# Mutations in an Antibody Fv Against Centromere Protein M

The target was amphibian centromere protein M: MSVLKPFDKMPVLNMATVLFVGTDESCMEQLAEAMMKESKTFDVKIHLAKSLPLPAEKDHLRPRIDLIVFLINLQSQLSFTTVVSSLSHVDASFFLGKVCFLATGGGQMKHTIVEMPTVKKLADSYLSILLFSELNLHDVI

The starting Fv, numbered sequentially along each chain, was: VH: EVQLVESGGGLVQPGGSLRLSCAASGFTIRYAFMTWVRQAPGKGLEWVSVIFLGGNTDYADSVKGRFTISRHNSKNTLFLQMNSLRAEDTAVYYCARAGSAFAMDVWGQGTTVTVSS VL: DIQMTQSPSSLSASVGDRVTITCRASQSVYSFLNWYQQKPGKAPKLLIFAVSNLQTGAPSRFSGSGSGTDFTLTISSLQPEDFATYYCQQGNIFSPWTFGQGTKLEIK

Every structure and binding outcome here was predicted by computation, and nothing was measured.

## Trial 1: Heavy-chain Phe52 to Val and light-chain Ile93 to Thr

Heavy-chain Phe52 to Val, combined with light-chain Ile93 to Thr, was far inferior by the score to the starting Fv, which remained the parent sequence. Phe52, in CDR-H2, had rested against target Ser125, while Ile93, in CDR-L3, had touched target Leu122, Ser125 and Tyr126. The variant could not be placed reliably on the target. Both mutations removed nonpolar surface around the same helix, a plausible cause, but their effects could not be separated.

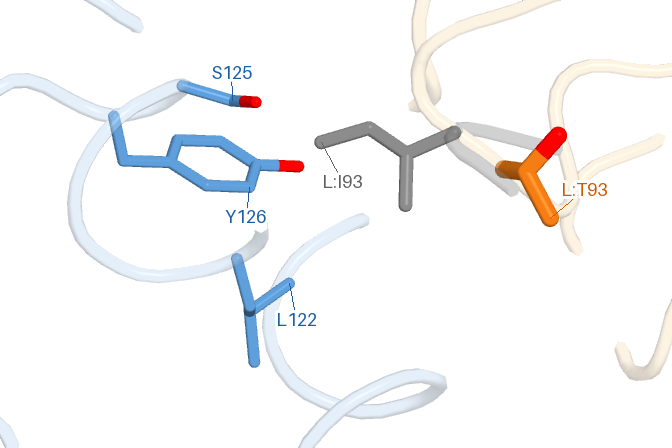
Light-chain Ile93 to Thr is laid onto the parent's pose, with the old side chain gray, the new one orange, and target Leu122, Ser125 and Tyr126 blue. The close-ups each come from a single predicted structure, whose polar contacts are dashed; the discussion ignores those that don't recur across predictions.

## Trial 2: Heavy-chain Phe52 to His

Heavy-chain Phe52 to His was expected to reduce affinity greatly and was discarded. Histidine still lay against target Ser125 and even added a hydrogen bond to it. Elsewhere, however, heavy-chain Phe33 lost contact with target Ala92, and light-chain Ile93 with target Tyr126. The smaller, more polar ring may have supported the surrounding packing poorly, at a cost the new bond did not repay.

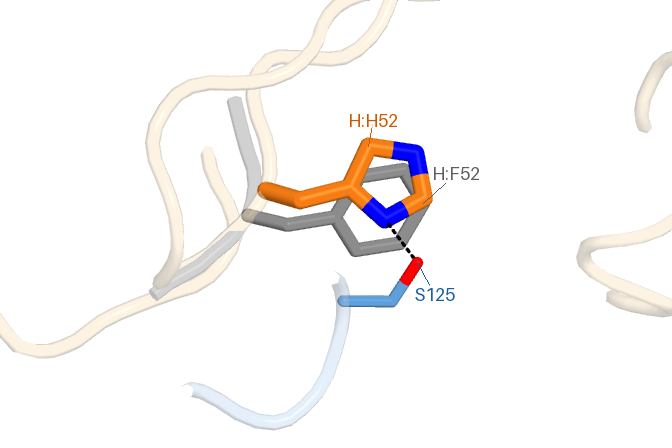
Heavy-chain Phe52 to His is shown beside target Ser125.

## Trial 3: Heavy-chain Leu53 to Trp

Changing heavy-chain Leu53 to Trp, in CDR-H2, was expected to hurt severely, so the parent sequence stood. The leucine side chain had nestled against target Phe95, Tyr126 and Leu127, while its backbone hydrogen-bonded to that of target Ser125. With tryptophan, no dependable binding arrangement emerged. The indole was probably too bulky for a site where the backbones came so close.

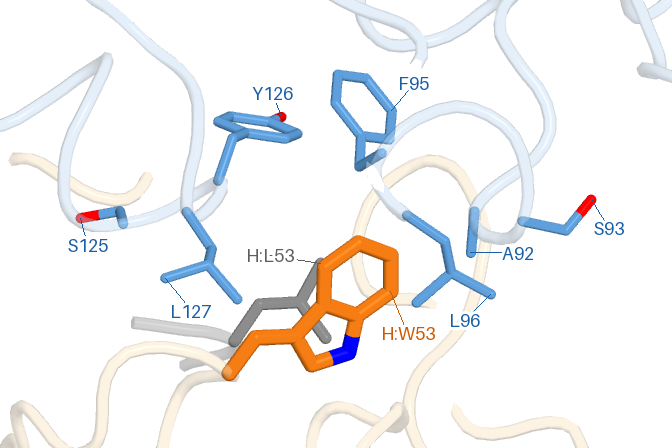
Heavy-chain Leu53 to Trp is shown among target residues including Phe95, Ser125, Tyr126 and Leu127.

## Trial 4: Heavy-chain Leu53 to Val

Heavy-chain Leu53 to Val was far inferior by the score and was not retained. The prediction again left the Fv's placement uncertain. Valine is shorter than leucine and branches nearer the backbone, so it may have failed to reach target Phe95 and Tyr126. Together with the tryptophan result, this suggested that the site required a particular shape as well as nonpolar character.

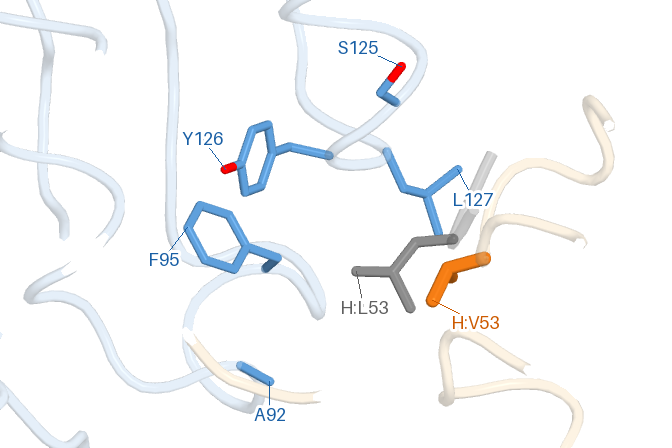
Heavy-chain Leu53 to Val appears with target Ala92, Phe95, Ser125, Tyr126 and Leu127.

## Trial 5: Heavy-chain Phe33 to Asp

The CDR-H1 mutation of heavy-chain Phe33 to Asp was expected to reduce affinity sharply, and phenylalanine stayed. Its ring had contacted target Ala92 and Tyr126, whereas the variant yielded no trustworthy complex. Aspartate presumably both removed that packing surface and put a charge where shedding water would be costly.

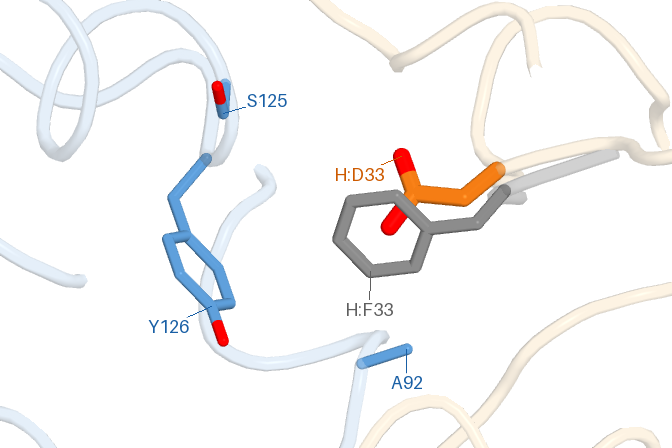
Heavy-chain Phe33 to Asp is overlaid on the parent's pose near target Ala92, Ser125 and Tyr126.

## Trial 6: Heavy-chain Leu53 to Ile and light-chain Ser52 to Ala

Pairing heavy-chain Leu53 to Ile with light-chain Ser52 to Ala gave a variant inferior by the score, and neither mutation was kept. Isoleucine held on to target Leu127 but lost Phe95, Tyr126 and the backbone bond to Ser125. In CDR-L2, serine had only grazed target Met1, and alanine made no consistent contact.

Light-chain Ile93 gained a backbone hydrogen bond to target Lys121, but heavy-chain Phe33, Ser100 and Ala101 parted from target Ala92, Val90 and Ser88, respectively. Altered branching at heavy-chain position 53 seemed the likelier cause, although it was not tested alone.

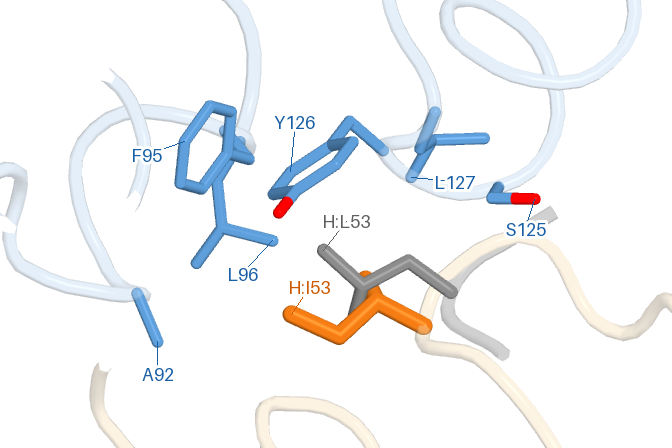
Heavy-chain Leu53 to Ile is drawn with target residues including Phe95, Ser125, Tyr126 and Leu127.

## Trial 7: Light-chain Tyr30 to Leu

Light-chain Tyr30 to Leu, in CDR-L1, was expected to enhance affinity and entered the parent sequence. Tyrosine had lain along a target helix at Thr81, Val84 and Ser85. Leucine kept the contacts with Val84 and Ser85, and light-chain Phe94 newly reached target Lys121. A compact aliphatic side chain may have suited the surface around Val84 and let the neighboring loop settle more closely.

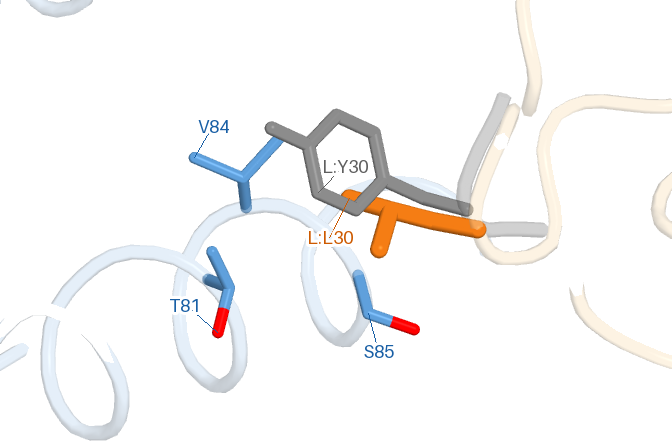
Light-chain Tyr30 to Leu is shown against target Thr81, Val84 and Ser85.

## Trial 8: Heavy-chain Tyr31 to Arg and Gly54 to Leu

Together, heavy-chain Tyr31 to Arg and Gly54 to Leu were expected to hurt greatly, and both were dropped. Arginine, in CDR-H1, touched target Leu96 as tyrosine had. In CDR-H2, glycine's backbone hydrogen bond with target Asp124 gave way to leucine packing against Asp124 and Leu127, while light-chain Ile93 lost target Tyr126. Glycine permits backbone conformations that other residues resist, so replacing it may have strained the loop, though arginine could also have contributed.

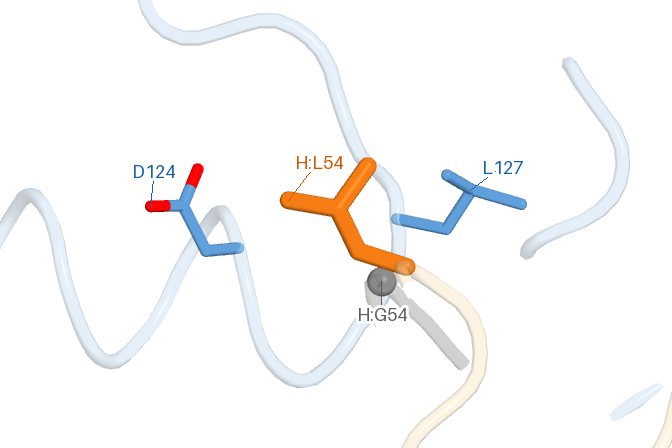
Heavy-chain Gly54 to Leu appears beside target Asp124 and Leu127.

## Trial 9: Heavy-chain Asn56 to Leu

Heavy-chain Asn56 to Leu proved far inferior by the score, leaving the parent sequence unchanged. Asparagine had hydrogen-bonded to target Ser125, whereas leucine leaned on target Asp124. The backbone bonds from heavy-chain Leu53 to target Ser125 and from heavy-chain Gly54 to target Asp124 also disappeared. The amide apparently helped hold CDR-H2 in register, a role that a hydrocarbon of similar size could not fill.

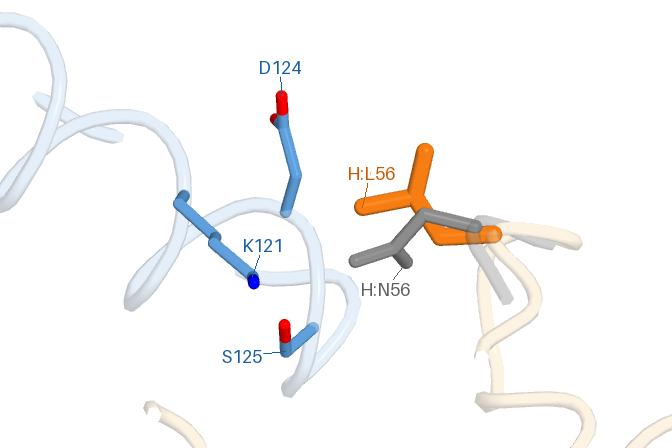
Heavy-chain Asn56 to Leu is drawn with target Lys121, Asp124 and Ser125.

## Trial 10: Heavy-chain Phe33 to Tyr

Mutating heavy-chain Phe33 to Tyr was expected to reduce affinity markedly, and the variant was set aside. Phenylalanine had packed against target Tyr126, but tyrosine only brushed Ala92, Phe95, Ser125 and Tyr126. Heavy-chain Leu53 also lost target Tyr126, and both it and Gly54 lost their backbone bonds to the target. The added hydroxyl probably found too little room and displaced CDR-H2.

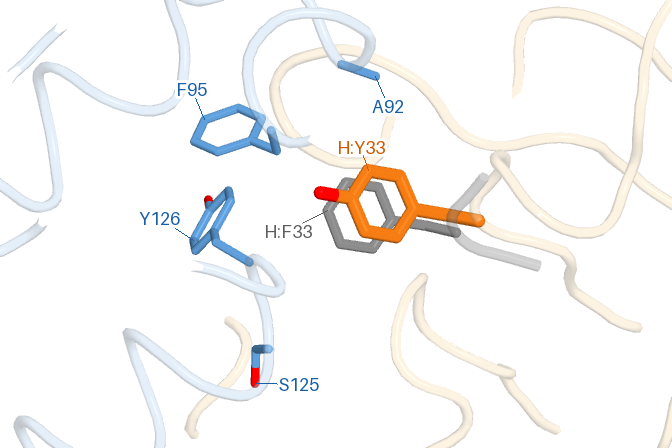
Heavy-chain Phe33 to Tyr is shown among target Ala92, Phe95, Ser125 and Tyr126.

## Trial 11: Light-chain Ile93 to Val

Light-chain Ile93 to Val was superior by the score and joined Leu30 in the parent sequence. Valine preserved the packing against target Leu122 and Ser125. The contact with target Tyr126 dropped out here but appeared in later models containing valine, so the contacts did not clearly explain the gain. A slightly smaller side chain that remained nonpolar may simply have fitted more easily.

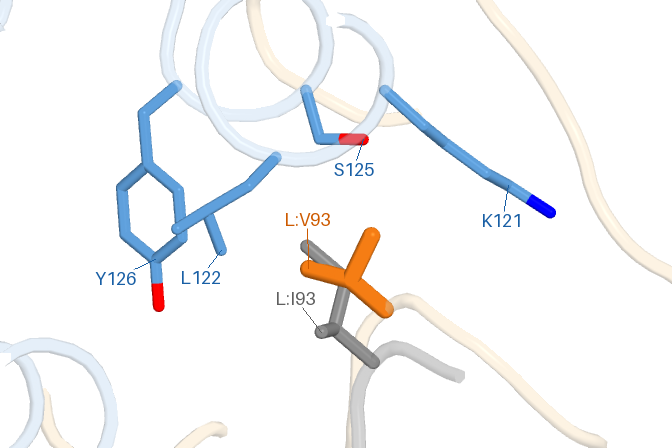
Light-chain Ile93 to Val appears with target Lys121, Leu122, Ser125 and Tyr126.

## Trial 12: Heavy-chain Tyr31 to Lys and light-chain Ser31 to Asp

The combination of heavy-chain Tyr31 to Lys and light-chain Ser31 to Asp was expected to help, and both mutations were carried forward. Lysine maintained the contact with target Leu96. In CDR-L1, serine's hydrogen bond to target Ser85 was exchanged for aspartate bonding to and packing against target His89. A carboxylate is a good acceptor for a histidine ring's NH, which could explain the gain, but neither mutation was tried separately.

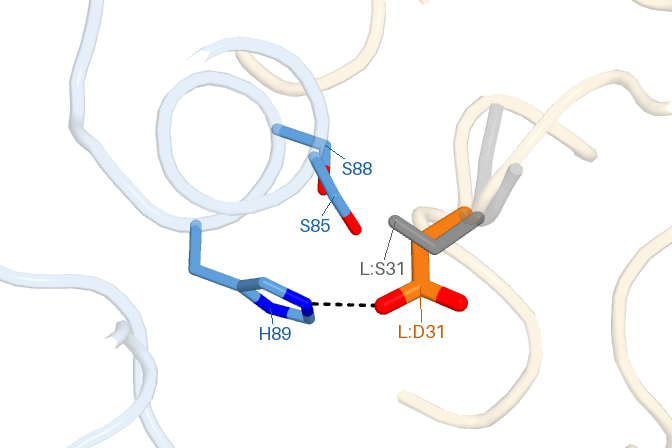
Light-chain Ser31 to Asp is shown near target Ser85, Ser88 and His89.

## Trial 13: Heavy-chain Phe52 to Tyr

Heavy-chain Phe52 to Tyr was about equal by the score, and the parent sequence kept phenylalanine. Either ring rested on target Ser125, although light-chain Val93 lost touch with target Tyr126 in the variant. Unlike heavy-chain position 33, this site seemed to have room for a hydroxyl.

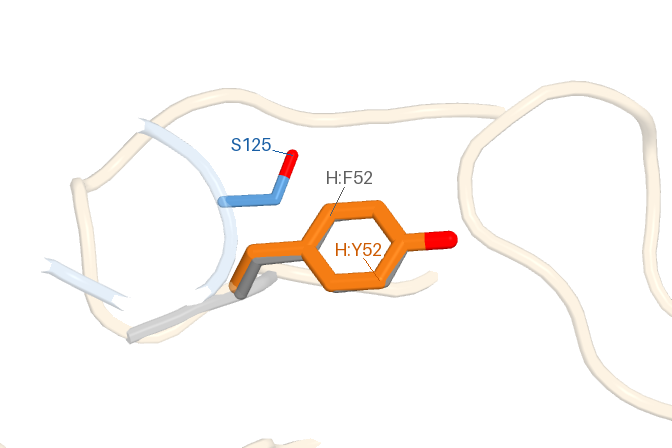
Heavy-chain Phe52 to Tyr is drawn next to target Ser125.

## Trial 14: Heavy-chain Phe33 to Ile and Phe52 to Ile

Heavy-chain Phe33 to Ile and Phe52 to Ile were jointly expected to reduce affinity greatly and were not adopted. The rings had met target Tyr126 and Ser125, respectively, and without them the Fv found no convincing position. Branched aliphatic groups were apparently poor substitutes for flat rings at one or both sites.

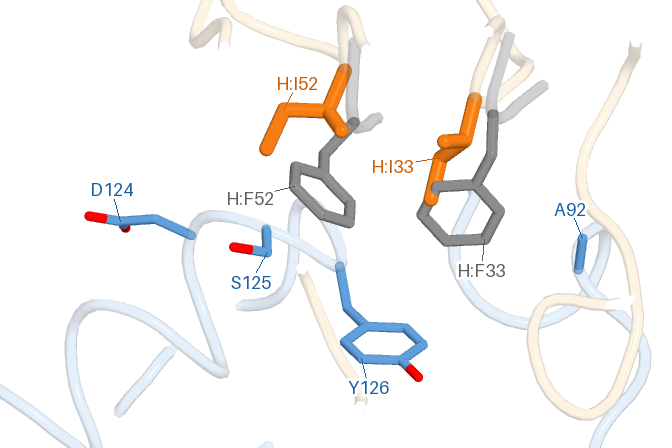
Heavy-chain Phe33 to Ile and Phe52 to Ile are laid onto the parent's pose with target Ala92, Asp124, Ser125 and Tyr126.

## The resulting Fv

The best design came from trial 12 and was far superior to the start by the score. It carried heavy-chain Tyr31 to Lys along with light-chain Tyr30 to Leu, Ser31 to Asp and Ile93 to Val.

Its sequence was: VH: EVQLVESGGGLVQPGGSLRLSCAASGFTIRKAFMTWVRQAPGKGLEWVSVIFLGGNTDYADSVKGRFTISRHNSKNTLFLQMNSLRAEDTAVYYCARAGSAFAMDVWGQGTTVTVSS VL: DIQMTQSPSSLSASVGDRVTITCRASQSVLDFLNWYQQKPGKAPKLLIFAVSNLQTGAPSRFSGSGSGTDFTLTISSLQPEDFATYYCQQGNVFSPWTFGQGTKLEIK

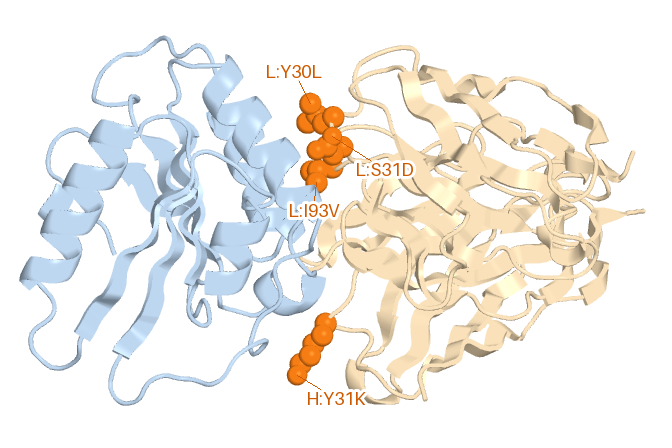
The whole final complex shows the target in pale blue and the Fv in pale orange, with side chains that differ from the start as orange spheres.

## What the predictions favored

The predictions favored a close heavy-chain fit around target Asp124, Ser125 and Tyr126. This meant phenylalanine at position 33, phenylalanine or tyrosine at 52, leucine at 53 reaching target Phe95, and asparagine at 56 bonding to target Ser125, probably with glycine at 54. Heavy-chain Ser100, Ala101 and Phe102 and light-chain Phe32 and Phe94 also lined the modelled interface but were never varied.

Every predicted gain involved the light chain. Compact nonpolar side chains were preferred at position 30, facing target Val84, and at 93, facing target Leu122. Aspartate at 31, facing target His89, was favored in company with heavy-chain Lys31.

The predictions argued against adding charge or a hydroxyl at heavy-chain position 33, shrinking the ring at 52, reshaping the leucine at 53, or trading the hydrogen bonds of CDR-H2 for hydrophobic bulk.